Mutating a minibinder against a bacterial MYG1 protein

The starting design is a 68-residue minibinder with four helices, lying across helices and loops of the MYG1 protein from Gammaproteobacteria. Every structure and binding outcome here is computed, not measured.

Target: MLVTHSGRFHADEIFAIAMIQMIKTVEITRTRDQEIIDQADIVLDVGAEYNPDTLRFDHHQNSFTKARPDGTPFATAGLVWEHFGSEILAKKGLKGDYEIEFAKQWVDQKIISDIDAVDNGLFTEDPRPSVSMVIGMMNASSTEDDEAQTAAFEQAIELTSGILNNVIKAAIKEAQNIVALEAYAKTVNNGILILDKHLPFKDFLYRHPEIKRVVYPRNDEQFGVYCNGKENHLPERFRGLRSDELNQITGLSDTVFCHKSGFMSVCNSHESALLMAKSE

Starting design: MTIEELAEKQIKVLLAYTVLPSDRDFIEKVVRRAAKKGKKALKKAFKELAKHGLMNRRTLAYFLRQIK

Computed backbone of the complex, before any changes:
């Protein structure tokens, strides 16, 4: 049995419920009755206790001071994500300790931290709409209408589960891409990174200035050369040339073009792309 | 507090959020070089880090307020 407070619901406990439902089926009771709280398996956002060993995740008590390194205070959503986030990510198929920790931090920093901050009264003067504001609008017109409020609560959980699932999918993809790129980066030779699959490497290059150029597949038959920064652009003699002229200058037989700025080139074979990447 | 001392505190916060060792090394190098150049360089470095996903927008705003 999972217990949270009665009355108006907020994004904080709704996100926490959506997280827990990714791991286990729970019956949810909305109450402030301490006897029911004491008997519950999981207690969210009520009961004035934070104890992850007994699955109590309230943050309203005066003794609660837990905050993130940047000072953002925790609320129930962040506490539950901290406790269950690695298990959720692993259950969704993410393997590897770096991938799991990266994705866990990514989800926190993209959405959960902001939900916690708003729940703790921060950003009250921000004019932009928030996920927390939208969920708050889902409360029934009167929270004393139990049927209407229960229906609204269930709809909020369903909406939030959809949001959280898509944020987690994005986090998993980002974690897998960045860890794969780090593994490829260990094989860089003379400033050239060679990729044998499609990876989103451009932002990655900002973090790896030692990588001067990337050879990468574009499609089944074409390979690209991408240059990291103007200082690493392809030689001026290649720039703006296409097919026949570029083949003549390079001695290759299957070039497609070199961009007029020299920032990239395309060839019809991996071997030609690699020779272009080595050019000075 | 000097700009370099402030930057070291800001690095500590960033590293608490940073999982990959290569990202940690990169952040330290970029921020320390910028701090030696002064306040303008430090603000620009943080904006670039945020642009490339190495810092969230709330942390960026917090750090920029501290530099004034």
């Amino acid at each position: 049995m999972l217990v949270t407070h009665s009355g108006r619901f907020h994004a904080d406990e709704i996100f926490a419920i959506a997280m827990i439902q990714m791991i286990k089926t729970v019956e949810i009771t909305r109450t402030r009755d301490q006897e029911i709280i004491d008997q519950a398996d999981i207690v969210l956002d009520v009961g004035a206790e934070y104890n992850p060993d007994t699955l109590r995740f309230d943050h309203h008590q005066n003794s609660f001071t837990k905050a993130r390194p940047d000072g953002t205070p925790f609320a129930t959503a962040g506490l539950v994500w901290e406790h269950f986030g690695s298990e959720i990510l692993a259950k969704k198929g993410l393997k590897g300790d770096y991938e799991i920790e990266f994705a866990k931090q990514w989800v926190d920093q993209k959405i959960i931290s902001d939900i916690d901050a708003v729940d703790n009264g921060l950003f009250t003067e921000d004019p932009r709409p928030s996920v927390s504001m939208v969920i708050g609008m889902m409360n029934a017109s009167s929270t004393e209408d139990d049927e209407a409020q229960t229906a609204a609560f269930e709809q909020a959980i369903e909406l939030t589960s959809g949001i959280l699932n898509n944020v987690i999918k994005a986090a998993i993809k980002e974690a897998q891409n960045i860890v794969a790129l780090e593994a490829y980066a260990k094989t860089v030779n003379n400033g050239i990174l060679i990729l044998d699959k499609h990876l989103p490497f451009k932002d990655f290059l900002y973090r790896h200035p030692e990588i001067k150029r990337v050879v990468y597949p574009r499609n089944d038959e074409q390979f690209g050369v991408y240059c990291n920064g103007k200082e690493n652009h392809l030689p001026e003699r290649f720039r703006g040339l296409r097919s026949d002229e570029l083949n003549q200058i390079t001695g290759l037989s299957d070039t497609v073009f070199c961009h007029k700025s020299g920032f990239m080139s395309v060839c019809n074979s991996h071997e030609s792309a690699l020779l272009m990447a080595k050019s000075e | 507090m000097t700009i370099e001392e402030l930057a070291e505190k800001q690095i500590k916060v960033l590293l608490a959020y940073t999982v990959l060792p290569s990202d940690r090394d990169f952040i330290e190098k970029v921020v320390r070089r910028a701090a030696k150049k002064g306040k303008k360089a430090l603000k620009k470095a943080f904006k670039e880090l945020a642009k490339h996903g190495l810092m969230n927008r709330r942390t960026l705003a917090y750090f920029l307020r501290q530099i004034k």

The binder's first helix sets Val13, Ala16 and Tyr17 against the target loop carrying Pro69 and Asp70. Binder Val19 and Leu20 cover target Tyr98 and Phe102, while binder Phe26, Glu48, Leu49, His52 and Leu54 gather around target Tyr206. The fourth helix adds polar contacts. Each mutant is made from, and compared with, the best design so far, called the baseline.

1. Asn56→Leu changes a binder loop residue that hydrogen-bonds to target Gln109. The mutation is expected to weaken the complex, so the baseline stays. Leucine still touches Gln109 but loses the hydrogen bond, and binder Thr59 loses its bond to target Asp70. This spot probably prefers a polar side chain.

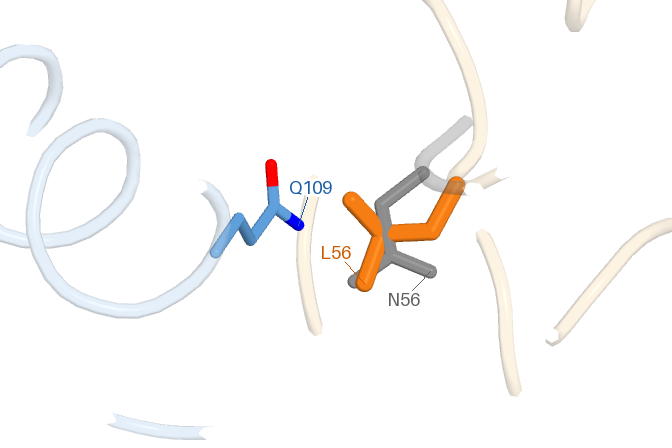
Asn56→Leu beside target Gln109, with the old side chain in gray, the new one in orange and the target in blue. In every panel, a dashed line is a polar contact in that particular model; the description keeps to bonds found in a majority of the models.

2. Phe26→Ile + Arg58→Thr alters helices 2 and 4. Phe26 rests on target Tyr206, Arg207 and Pro209, while Arg58 hydrogen-bonds to target Thr72 and Ser113, touches Phe123 and forms a salt bridge with Asp114. Binding-wise, the variant is predicted to be about unchanged, and it is not kept. Isoleucine retains only Tyr206 and threonine only Phe123, suggesting that the arginine's polar network is dispensable.

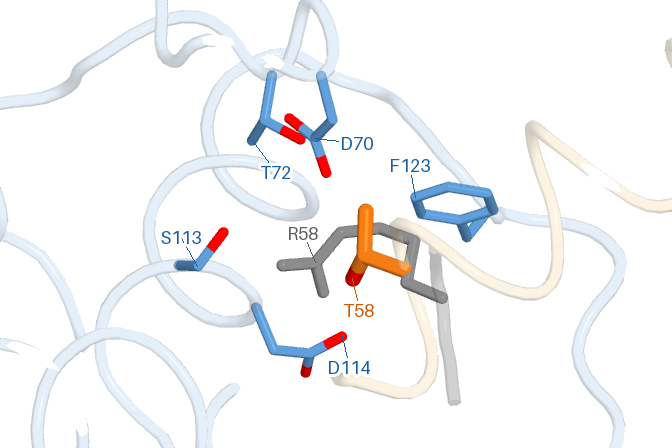
Arg58→Thr with target Thr72, Ser113, Asp114 and Phe123.

3. Leu20→Glu replaces a loop residue nestled among target Tyr98, Phe102, Ile178 and Glu182. The prediction is a regression from the baseline. Glutamate hydrogen-bonds to Tyr98, and binder Tyr62 gains a bond to target Thr72, but position 20 lets go of Phe102 and Ile178. Lost hydrophobic contact and repulsion from Glu182 likely outweigh the gains.

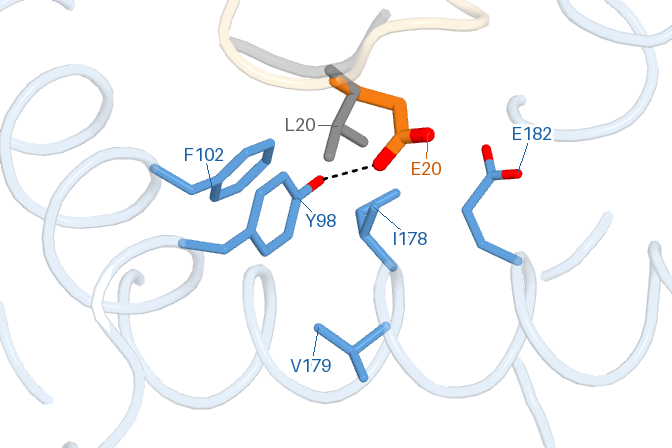
Leu20→Glu with target Tyr98, Phe102, Ile178 and Glu182.

4. Phe46→Tyr adds a hydroxyl to a helix 3 residue with no lasting target contact. It is expected to leave the complex essentially unchanged, and the baseline stands. Tyrosine doesn't engage the target either, which presumably explains the indifference.

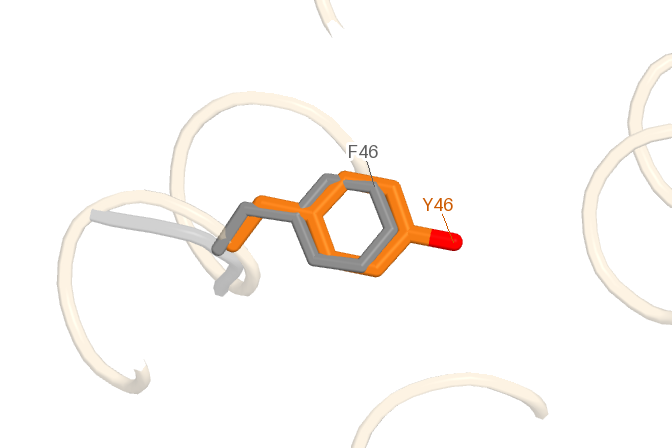
Phe46→Tyr, with no target residue near enough to draw.

5. Pro21→Arg + Arg58→Pro removes a helix 2 proline that touches target Tyr98, along with the arginine that reaches target Thr72, Ser113, Asp114 and Phe123. Predicted binding is severely impaired, and the pair is dropped. The binder can no longer be placed reliably on the target. Proline, lacking a backbone NH, may disturb helix 4, or helix 2 may need the rigidity of Pro21; this mutant cannot separate the two.

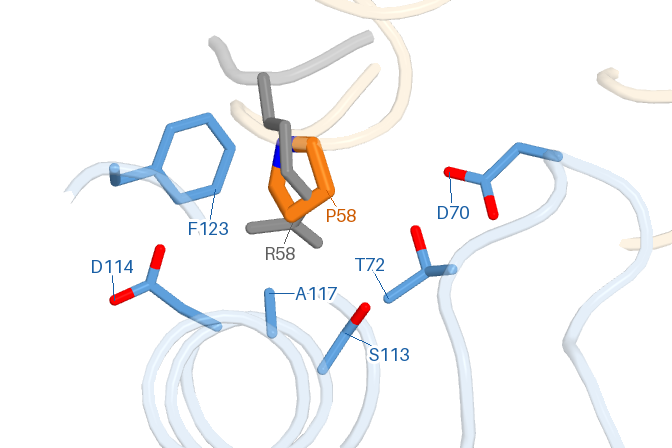
Arg58→Pro with target Asp70, Thr72, Ser113, Asp114 and Phe123.

6. Leu20→Trp + Asn56→His enlarges two loop residues, the leucine against target Tyr98, Phe102, Ile178 and Glu182, and the asparagine bonded to target Gln109. The computed result is no real change from the baseline, which stays. Tryptophan keeps the hydrophobic partners and trades Glu182 for target Val179, while histidine hydrogen-bonds to the backbone of Gln109. Each seems to preserve the chemistry its site needs.

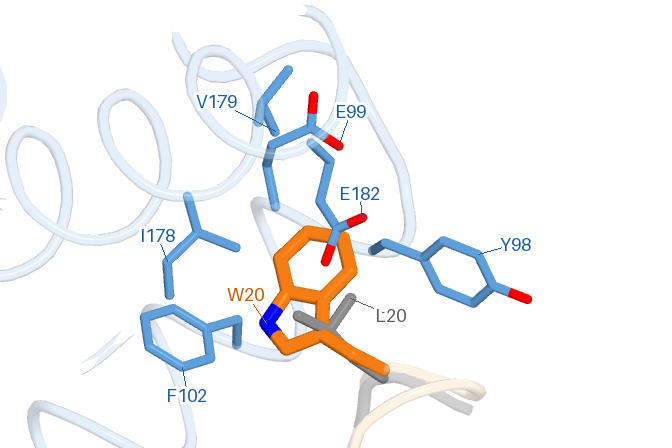
Leu20→Trp with target Tyr98, Phe102, Ile178 and Val179.

7. Arg24→Lys + Glu48→Lys changes a helix 2 residue with no consistent target contact and a helix 3 residue lying against target Tyr206. The pair is expected to strengthen the complex and becomes the baseline. Lys24 stays off the target and Lys48 still meets Tyr206, so their contacts don't explain the gain. A more positive binder may suit this acidic target, but neither mutation can be credited alone.

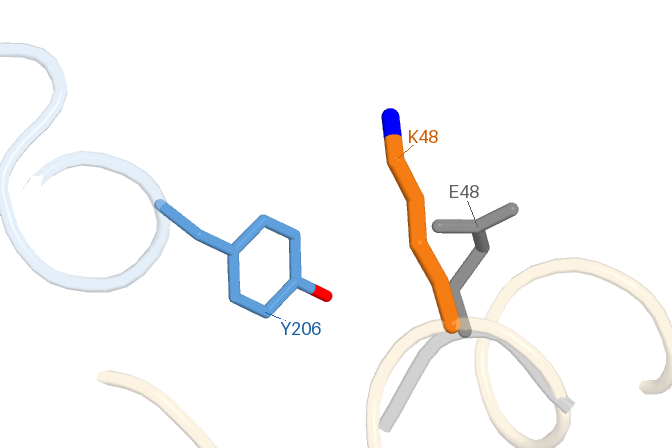
Glu48→Lys beside target Tyr206.

8. Tyr17→Phe + Ser22→Asp alters helices 1 and 2. Tyr17 touches target Pro69, Asp70 and Gln109 and hydrogen-bonds to Asp70, while Ser22 hydrogen-bonds to target Glu182. Binding-wise, the variant is modelled as impaired, and it is set aside. Phenylalanine stays in place, adding contact with target Arg68 and a backbone hydrogen bond to Gln105, but no longer bonds to Asp70. Aspartate puts a negative charge beside Glu182, and binder His52 loses its packing against target Asp203. Either mutation could be responsible.

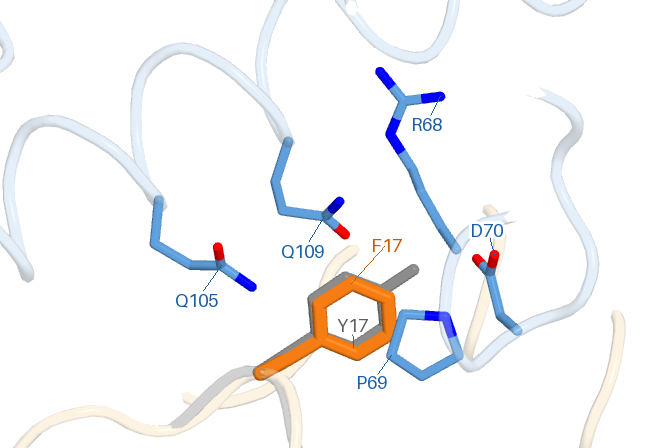
Tyr17→Phe with target Arg68, Pro69, Asp70, Gln105 and Gln109.

9. Lys48→Ile removes the charge from the new lysine beside target Tyr206. The prediction is level with the baseline, so lysine stays. Isoleucine also leans on Tyr206, while binder Arg58 loses its hydrogen bond to target Thr72. A positive charge at position 48 appears unnecessary.

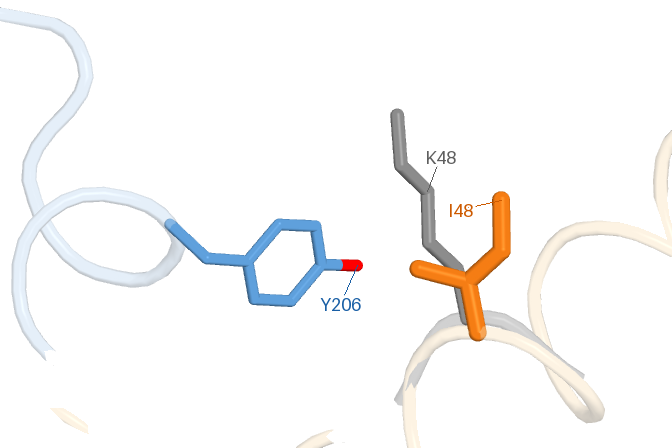
Lys48→Ile beside target Tyr206.

10. Asp23→Tyr + His52→Leu replaces two polar residues. In helix 2, Asp23 forms a salt bridge with target Arg207, close to Glu182; in helix 3, His52 hydrogen-bonds to target Asp203 and touches Tyr206. The pair is expected to weaken the complex greatly and is discarded. No trustworthy bound arrangement emerges. Losing the salt bridge, the hydrogen bond or both is a plausible cause, as is the bulk of tyrosine.

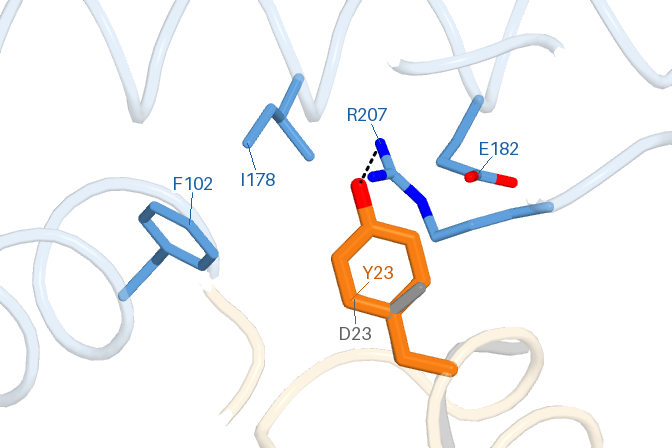
Asp23→Tyr with target Phe102, Ile178, Glu182 and Arg207.

11. Phe26→Tyr extends the helix 2 ring that sits against target Tyr206, Arg207 and Pro209. Computed binding is strongly impaired, so phenylalanine stays. Tyrosine hydrogen-bonds to the backbone of Tyr206 but packs only against Arg207. Since the smaller isoleucine is tolerated in mutant 2, the likely trouble is fitting a longer, polar-tipped side chain into a snug site.

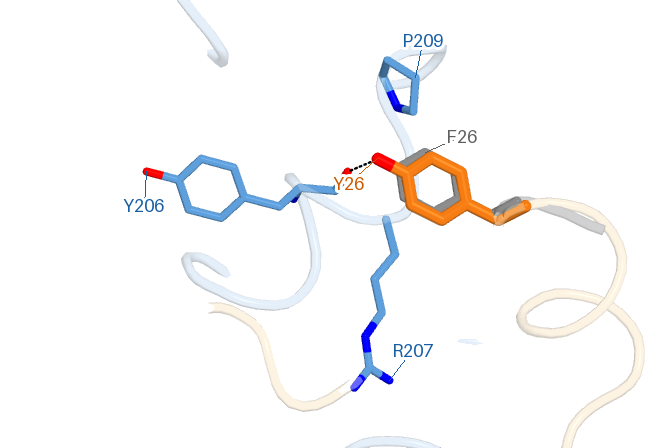
Phe26→Tyr with target Tyr206, Arg207 and Pro209.

12. Lys48→Arg swaps one positive side chain for another against target Tyr206. The modelled result is much the same as the baseline, which is retained. Arginine keeps that contact, while contacts shift around binder His52, Arg58 and Thr59. Position 48 seems able to rest a variety of side chains on the ring.

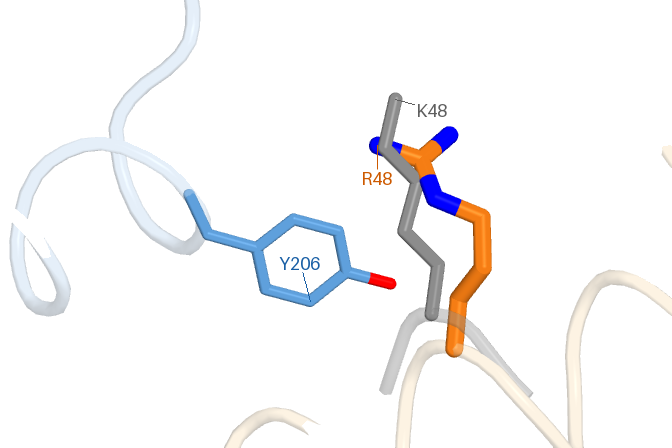
Lys48→Arg beside target Tyr206.

13. Ala7→Gly trims a helix 1 residue that has no regular contact with the target. The mutation is expected to strengthen the complex and joins the baseline. Glycine also stays clear of the target. Elsewhere, binder Asn56 and Arg58 exchange hydrogen bonds for packing against target Gln109 and Thr72, respectively, and target Asp70 gains contact with binder Thr59 while losing a salt bridge to Arg58. Glycine usually destabilizes helices, and these shifts offer no clear explanation.

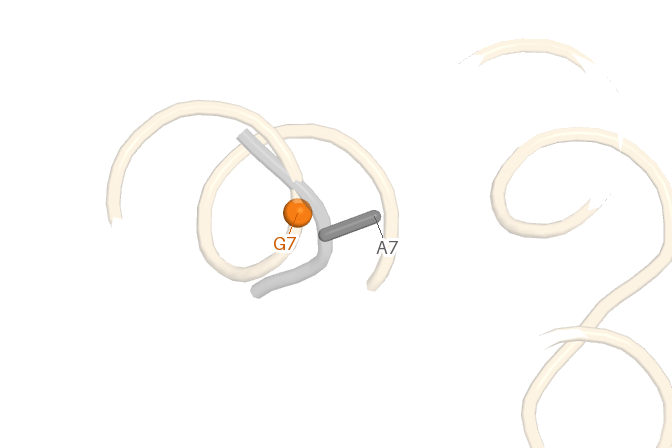
Ala7→Gly, with no target residue near enough to draw.

14. Arg57→Gly removes a helix 4 side chain that forms a salt bridge with target Asp126 but also lies near target Arg128. Predicted binding is about unchanged, and arginine stays. Glycine reaches neither residue, so perhaps the attraction and repulsion roughly cancel.

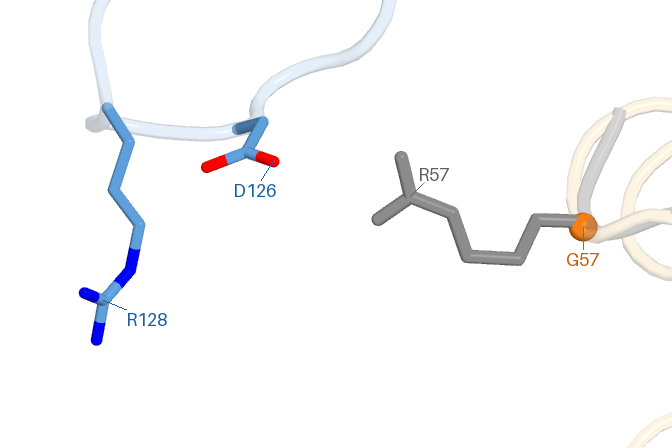
Arg57→Gly with target Asp126 and Arg128.

15. Tyr17→Ala removes the helix 1 ring that touches target Pro69, Asp70 and Gln109 and hydrogen-bonds to the side chain and backbone of Asp70. The prediction is a large regression from the baseline. Alanine only grazes target Gln105 and Gln109. Tyrosine looks like an anchor, a reading consistent with mutant 8.

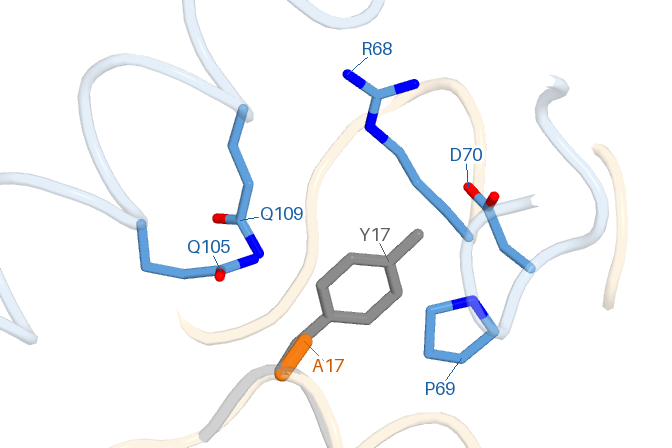
Tyr17→Ala with target Pro69, Asp70, Gln105 and Gln109.

16. Leu49→Met changes another helix 3 residue resting on target Tyr206. It is expected to strengthen the complex and is kept. Methionine holds the same contact, and binder Asn56 gains hydrogen bonds to the side chain and backbone of target Gln109. The flexible, unbranched methionine may fit the ring more comfortably and let the nearby binder loop settle.

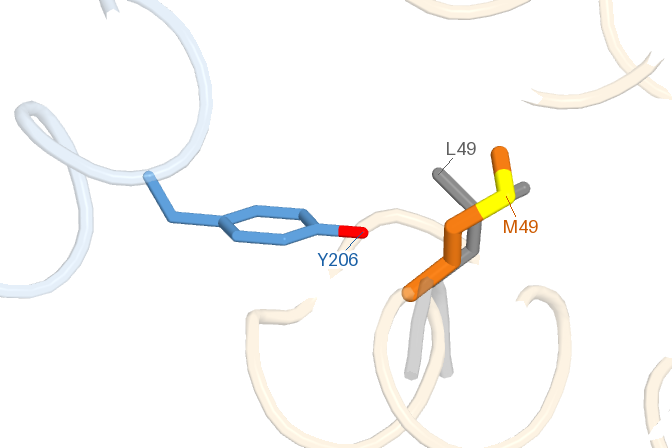
Leu49→Met beside target Tyr206.

The best design overall carries Ala7→Gly + Arg24→Lys + Glu48→Lys + Leu49→Met. It is predicted to bind far better than the start, with a confidently modelled interface.

Final design: MTIEELGEKQIKVLLAYTVLPSDKDFIEKVVRRAAKKGKKALKKAFKKMAKHGLMNRRTLAYFLRQIK

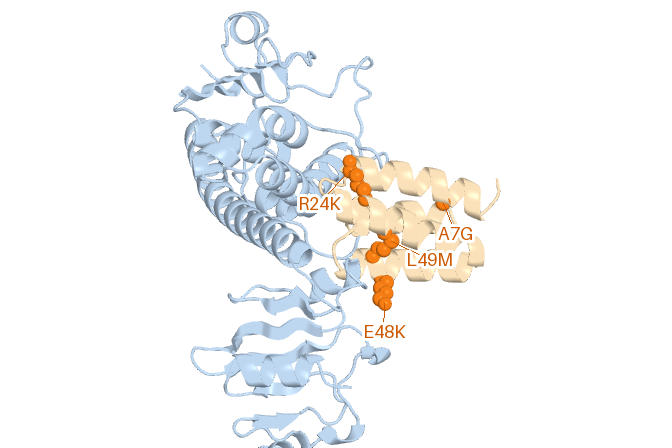
The final complex, with the target in pale blue, the binder in pale orange and side chains that differ from the start as orange spheres.

For this target, the predictions favor a tyrosine at binder position 17, covering target Pro69 and hydrogen-bonding to Asp70. They favor a large hydrophobic residue at position 20 against target Tyr98, Phe102 and Ile178, and nonpolar contact around target Tyr206 from binder Phe26 and Met49. Position 56 appears to want a hydrogen-bonding partner for target Gln109. Binder Ser22, Asp23 and His52 look worth keeping opposite target Glu182, Arg207 and Asp203, though each is tested only in a double mutant. Gly7 and the Lys24 and Lys48 pair are favored for unclear reasons, while binder positions 46, 48, 57 and 58 allow some variety.

The predictions argue against an acid at binder position 20, a tyrosine at 26 and loss of the ring at 17. More tentatively, they also disfavor an acid at 22, loss of the proline at 21 and a proline at 58.